# Reshaping a minibinder for ribosomal protein bS20

The starting design is a 93-residue minibinder with two helices, the second lying along its target, small ribosomal subunit protein bS20 from the Terrabacteria group.

Target sequence: MPNIKQQEKRMRQSEKRRIRNKSRKTEIKTYVKHFDAALQRGDREESEALLNKAIRALDKAASDGIIHKNNAANRKSRLMHRYNRVS

Starting design: SELEERMEALERQLRRLRRRLRRAKRRKRRLERQARRIERYFARNPGEENEEIYRRLMKRVKSKLFEVNNEIDDLEEQILEVELEMKMTAEKM

Co-folded model of the target and the binder:
């Protein structure tokens, strides 16, 4: 078992990473939510902009190891299908 | 009608997704409890030999947490997609 100082450092770093990851996932969720709202309004320009922001955020999250690359690809595919089908 | 049949299919899909989400959240809670038990055990049992065991056990639990969190995020998005589809289908009826 690491000594008390090593354990405290590990916990601080783990908490900092957890907060950062949650913030990034919330950003993705927000883009997707706003994308859905724009789709419902029929706003093609806003929908496309938000789709692109969601795709970029998913790609970056996967690159940073926050989400699995396969899950990012699946989520992007579904977003694109929703856009193409509604638009 | 085709629209009524589509709504019924979407409702079934929504129920399946919600069940999967509940199960994934329960699995997540179990993994979080396991992580806490590992932390408590090794906090009470210090030693260099225990450091490697701790690292291996926590790596496995954290890997499983990573997978289930990705599943939860994906399921939440699928639920939103189905809910949007149901709204649009209802507007056509």
């Amino acid at each position: 078992m690491p000594n008390i100082k090593q354990q405290e450092k590990r916990m601080r770093q783990s908490e900092k990473r957890r907060i950062r990851n949650k913030s990034r996932k919330t950003e993705i969720k927000t883009y997707v939510k706003h994308f859905d709202a724009a789709l419902q309004r029929g706003d093609r320009e806003e929908s496309e902009a938000l789709l692109n922001k969601a795709i970029r955020a998913l790609d970056k999250a996967a690159s940073d190891g926050i989400i699995h690359k396969n899950n990012a690809a699946n989520r992007k595919s579904r977003l694109m299908h929703r856009y193409n089908r509604v638009s | 009608s085709e629209l009524e049949e589509r709504m019924e299919a979407l409702e079934r899909q929504l129920r399946r997704l919600r069940r999967r989400l509940r199960r994934a959240k329960r699995r997540k809670r179990r993994l979080e409890r396991q992580a806490r038990r590992i932390e408590r055990y090794f906090a009470r049992n210090p030693g260099e030999e225990n450091e490697e065991i701790y690292r291996r056990l926590m790596k496995r639990v954290k890997s499983k947490l990573f997978e289930v969190n990705n599943e939860i995020d994906d399921l939440e998005e699928q639920i939103l997609e189905v809910e949007l589809e149901m709204k649009m289908t209802a507007e056509k009826m």

Binder D73, D74, E76, E77, E81 and E85 form salt bridges with the target's lysines and arginines. Binder F66 and N70 rest on the target loop around H68, while binder E51 and Y54 meet target R10. All structures and mutation effects here are computed predictions, not measurements.

Each candidate mutates the best design so far and is compared with it.

## D74L

Binder D74 forms a salt bridge with target R78. What does D74L do to binding?

It impairs predicted binding, leaving no reliable pose. Leucine cannot pair with arginine's charge, which probably explains the loss.

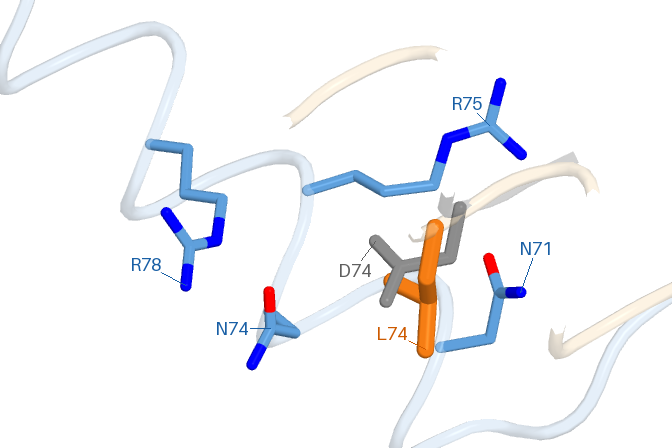
D74L near target R75 and R78, with the old side chain gray, the new one orange and target residues blue. In every panel, a dashed line is a polar contact in that particular model; the text goes by what most predictions agree on, which may be fewer bonds.

## E39F

Binder E39, on the first helix, grazes target Q7. Keep or toss E39F?

Toss this candidate; predicted binding worsens. Its placement is uncertain, and so faint a contact does not explain why.

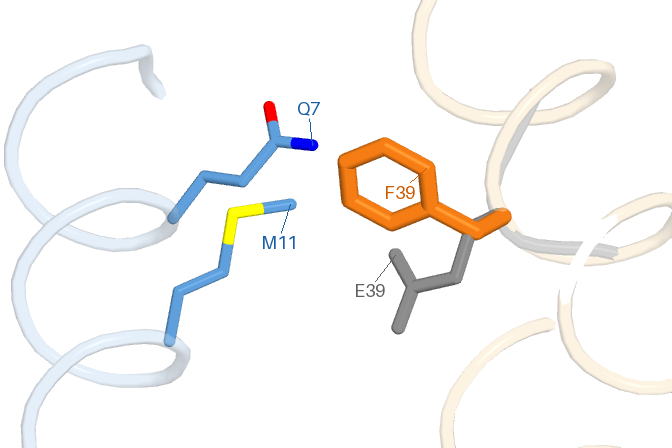
E39F beside target Q7 and M11.

## E67K

Binder E67 brushes target H68. Would dropping E67K mean missing a better binder?

No, drop it; modelled binding declines, with no settled pose. Adding positive charge may be unfavorable near such a basic target.

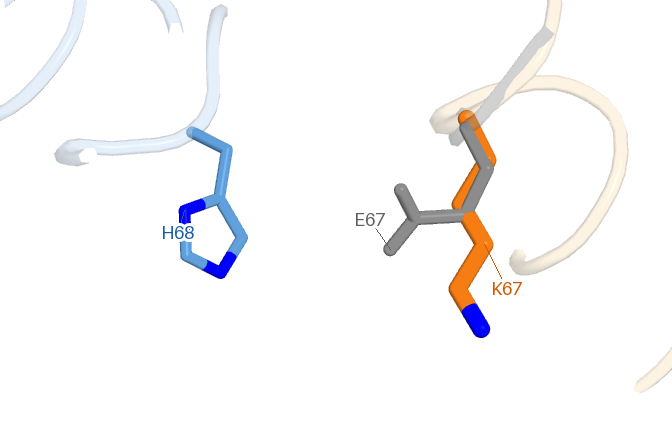
E67K beside target H68.

## E77D

Binder E77 lies against target R75 and forms salt bridges with it and R78. Would E77D make binding worse or better?

Better, by prediction, so it carries forward. D77 rests against both arginines but bridges only to R78. Binder L84 gains contact with target R82, and binder E81 loses its bridge to R78. The shorter acid may fit more comfortably here.

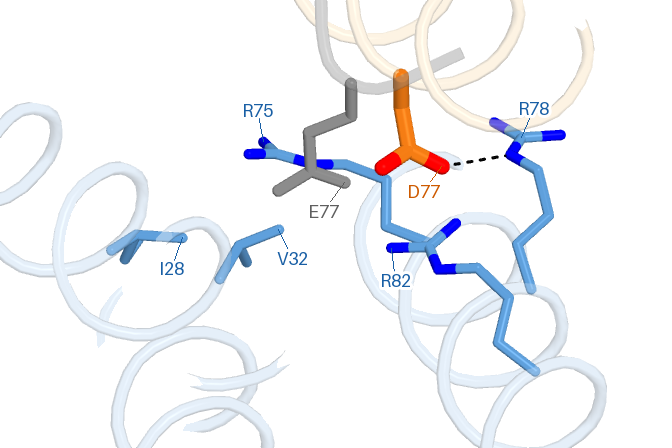
E77D among target V32, R75 and R78.

## E48I and D74N

Binder E48 has no lasting target contact, while D74 pairs with target R78. What do E48I and D74N do to binding?

They greatly impair predicted binding, and no dependable pose emerges. Neutralizing D74 is a plausible cause, though this candidate cannot separate the two.

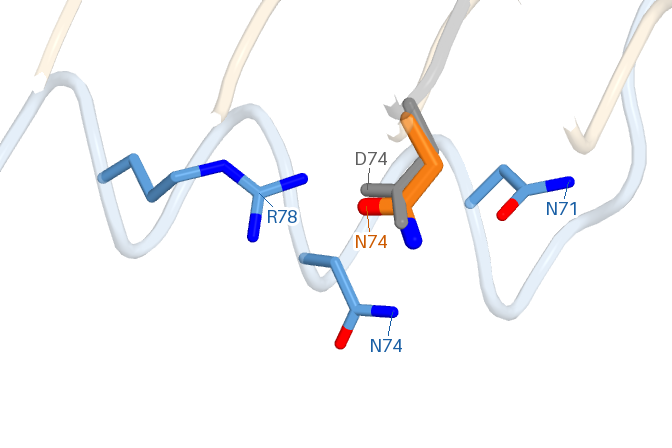
D74N near target N71, N74 and R78.

## Q13R, E39F and L84F

Binder Q13 and E39 currently lack steady contacts, and L84 touches target R82. Keep or toss Q13R, E39F and L84F?

Keep all three; predicted binding improves greatly. Binder R13 stays free, F39 meets target M11, and F84 lies against target R82, R85 and V86. Binder E81 gains a hydrogen bond to target H81, although binder R55 and K92 approach like charges. The aromatic rings may bury more surface, but no mutation earns individual credit, and E39F alone fares worse in the starting design.

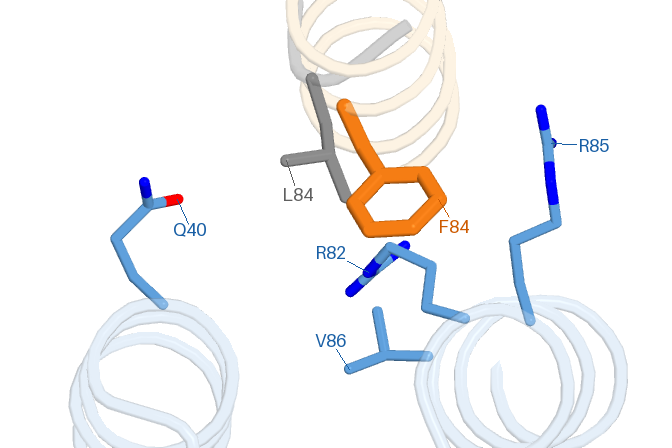
L84F among target Q40, R82, R85 and V86.

## E51Q, E67S and F84D

Binder E51 touches target M1 and pairs with R10, binder E67 hydrogen-bonds to target H68, and F84 covers target R82, R85 and V86. Would skipping E51Q, E67S and F84D mean missing a better binder?

No, predicted binding declines sharply, without a clear pose. Replacing the ring with a small acid may hurt, as may either other mutation.

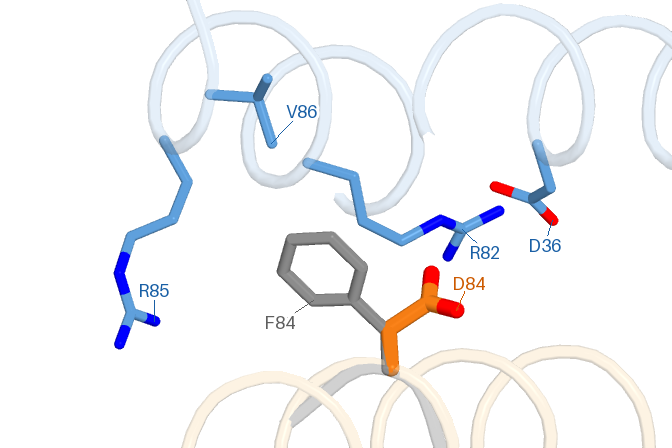
F84D near target D36, R82, R85 and V86.

## E51I

Binder E51 contacts target M1 and bridges to R10. Would E51I make binding worse or better?

Neither; predicted binding is about the same, so E51 stays. I51 only skims target P2, N3, Q7 and R10, and binder Y54 leaves R10. Binder K62 and N70 gain hydrogen bonds to target S14 and N71, respectively, which may offset the losses.

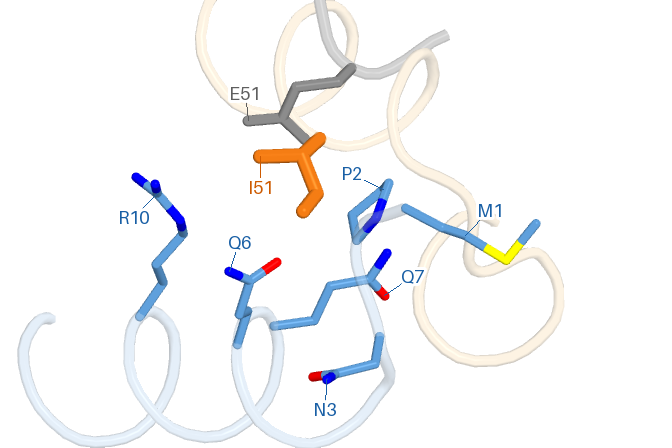
E51I near target P2, N3, Q7 and R10.

## D73T

Binder D73 leans on target K25 in a salt bridge. What does D73T do to binding?

It enhances predicted binding and joins the best design so far. T73 hydrogen-bonds to target N71, while binder E76 loses its bridge to target K29. Threonine's hydroxyl and compact shape may suit this spot better than a charge.

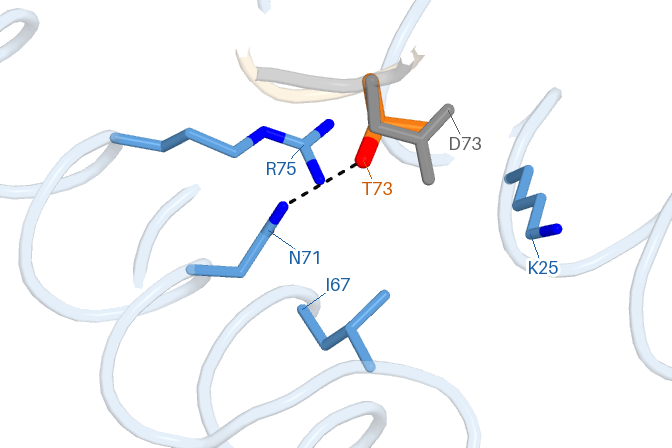
D73T among target K25, I67, N71 and R75.

## T73G and D77M

Binder T73 hydrogen-bonds to target N71, and D77 touches target R75 and pairs with R78. Keep or toss T73G with D77M?

Toss; modelled binding worsens greatly. G73 scarcely reaches target R75, and M77 lies against target V32 and R75. Binder E76 regains target K29, and binder E81 switches its bridge from target R82 to R78. The new contacts apparently cannot replace the lost polar ones.

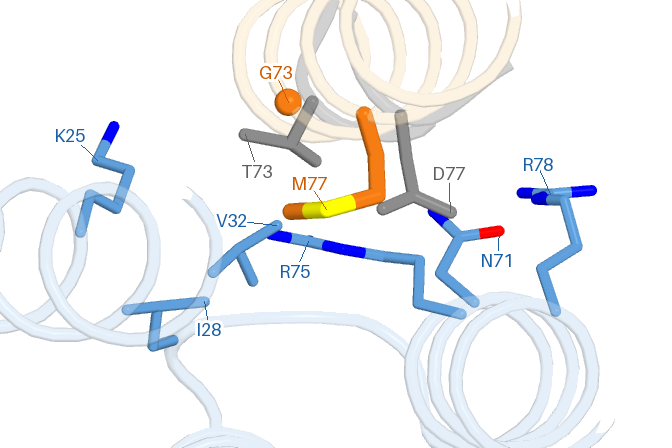
T73G and D77M near target V32, N71, R75 and R78.

## E67Q, Q78N and K87F

Binder E67 and K87 hydrogen-bond to target H68 and Q40, respectively, and Q78 rests on target R78. Would discarding E67Q, Q78N and K87F sacrifice a better binder?

No, predicted binding falls steeply, and the placement becomes uncertain. Disrupted hydrogen bonds could contribute, but the three effects cannot be separated.

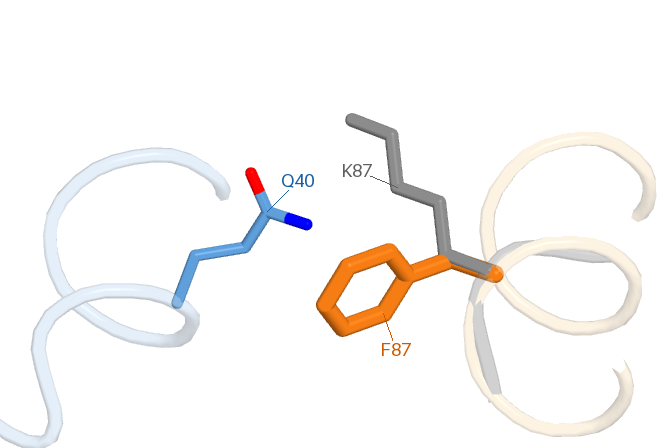
K87F beside target Q40.

## N69Y and F84M

Binder N69 grazes target K25, while F84 sits against target R82, R85 and V86. Would N69Y with F84M make binding worse or better?

Much worse, by prediction, with no trustworthy pose. Flexible methionine may be a poor substitute for a flat ring, or tyrosine may crowd position 69.

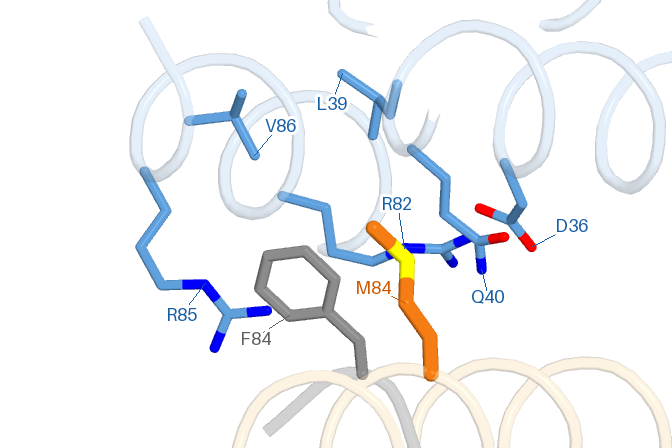
F84M among target L39, R82, R85 and V86.

## T73G

Binder T73 shares a hydrogen bond with target N71. What does T73G alone do to binding?

It impairs predicted binding. G73 merely brushes target R75, though binder E76 recovers its bridge to target K29. Losing the hydroxyl probably matters, and the larger drop alongside D77M suggests that methionine does additional harm.

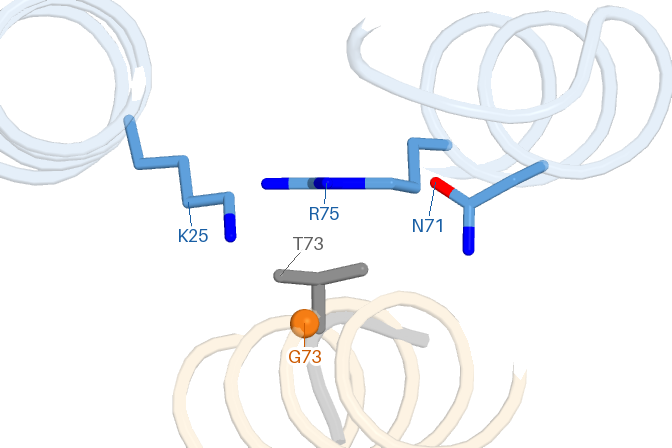
T73G near target K25, N71 and R75.

## E51D, F84Y and E85D

Binder E51 now hydrogen-bonds to target Q6, F84 contacts target R82, R85 and V86, and E85 pairs with target R85. Keep or toss E51D, F84Y and E85D?

Toss; predicted binding worsens markedly, and no firm pose remains. Shorter acids may miss their partners, or tyrosine's hydroxyl may fit poorly. Even conservative mutations can be costly together.

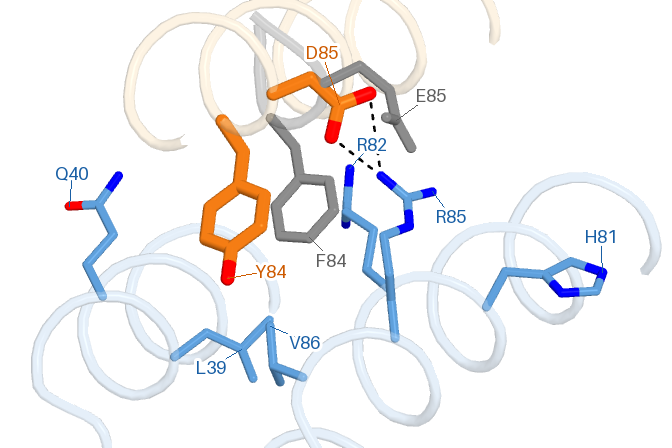
F84Y and E85D near target R82, R85 and V86.

## F39W, N45Y and D77E

Binder F39 touches target M11, binder N45 lies free in a loop, and D77 meets target R75 and R78. Would dropping F39W, N45Y and D77E mean missing a better binder?

No, computed binding declines greatly, with no reliable placement. D77E reverses an earlier gain, making it a suspect, but either bulky ring could contribute.

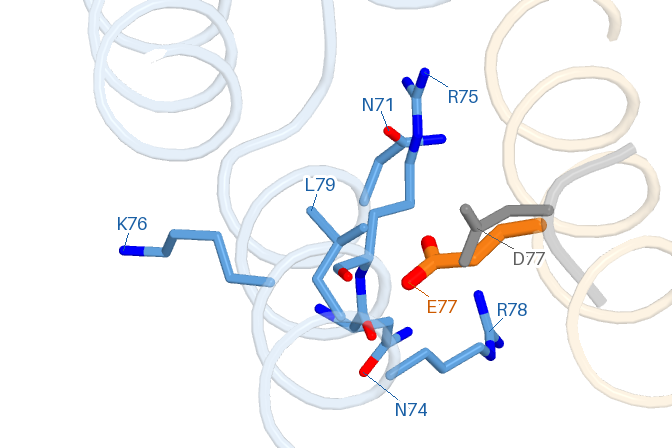
D77E beside target R75 and R78.

## D74Y, L80M and F84E

Binder D74 pairs with target R78, L80 skims target V32, D36 and R82, and F84 covers the patch around target V86. Would D74Y, L80M and F84E make binding worse or better?

Far worse in the prediction, which yields no convincing pose. Removing a salt bridge and an aromatic contact together is a plausible cause.

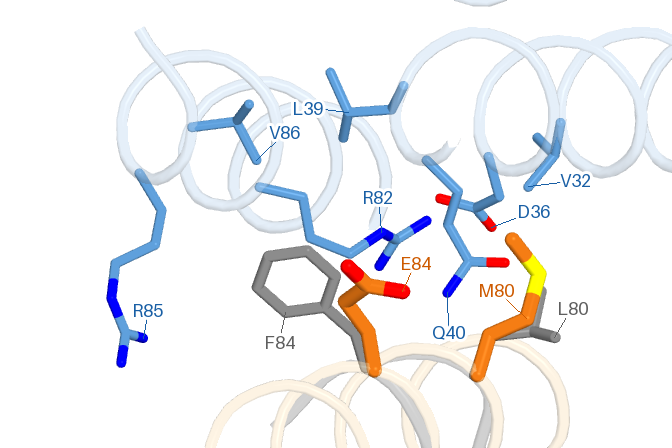
L80M and F84E near target V32, D36, R82 and V86.

## Q78M

Binder Q78 lies against target R78. What does Q78M do to binding?

It leaves predicted binding essentially unchanged, so Q78 stays. M78 makes the same contact, suggesting that a side chain of similar length can serve without the amide.

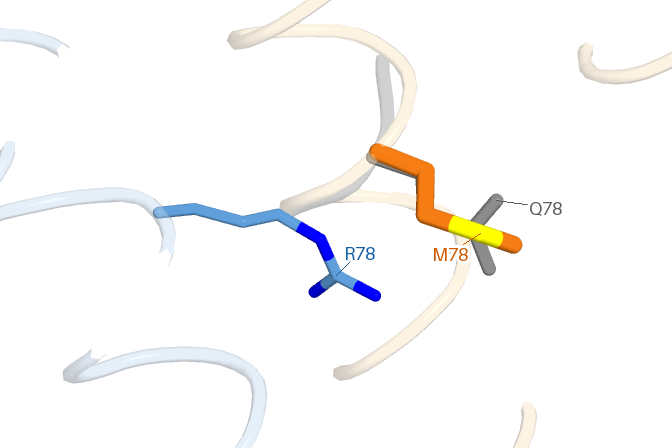
Q78M beside target R78.

## D74N

Binder D74 holds its salt bridge to target R78. Keep or toss D74N on its own?

Toss; predicted binding worsens greatly, and the pose is unresolved. Asparagine has nearly aspartate's shape without its charge, so the charge appears to be what matters.

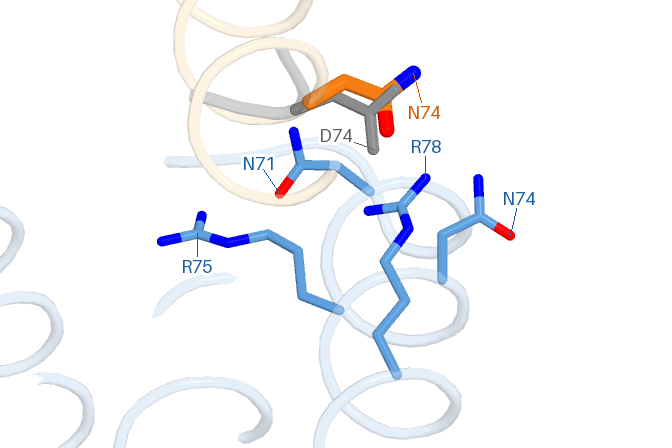
D74N near target N71, R75 and R78.

## E5R and N69G

Binder E5 has no stable target contact, and N69 lightly touches target K25. Would leaving out E5R and N69G mean missing a better binder?

Yes, keep both; this candidate is predicted to bind better. Neither new residue contacts the target steadily, so the contacts do not explain the gain.

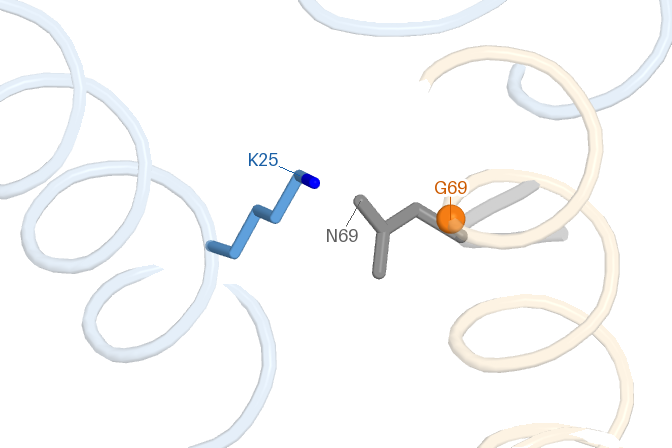
N69G near target K25.

## What this target wants from a binder

The best design overall carries E5R, Q13R, E39F, N69G, D73T, E77D and L84F. It is predicted to bind far better than the start, with a confidently modelled interface.

Final design: SELERRMEALERRLRRLRRRLRRAKRRKRRLERQARRIFRYFARNPGEENEEIYRRLMKRVKSKLFEVGNEITDLEDQILEVEFEMKMTAEKM

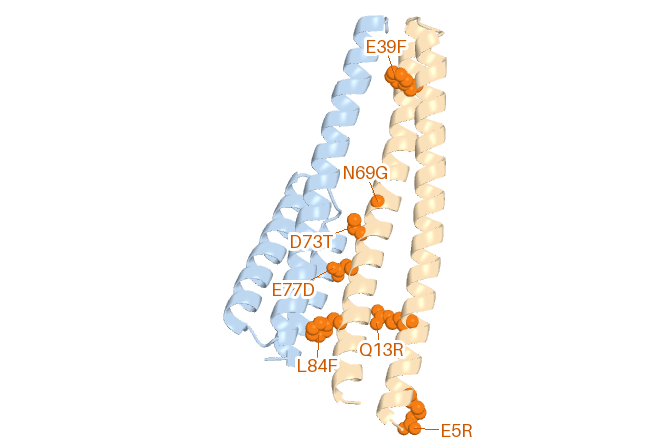
The final complex, with the target pale blue, the binder pale orange and side chains that differ from the start as orange spheres.

The predictions favor a helix presenting acids to the target's arginines, especially aspartates at binder positions 74 and 77 facing target R78. At binder position 73 they favor threonine, which hydrogen-bonds to target N71.

Phenylalanines at binder positions 39 and 84 supply nonpolar contact, the first with target Q7 and M11, the second with target D36, L39, Q40, R82 and V86. Their support comes only from combined mutations. Binder F66, N70 and E81 also line the interface but remain untested, while positions 51 and 78 tolerate isoleucine and methionine, respectively.

On the binder, the predictions argue against neutralizing D74, lengthening D77, reducing T73 to glycine or placing lysine at 67. Replacing F84 also looks risky, since every candidate that does so is predicted to bind far worse, though each carries other mutations.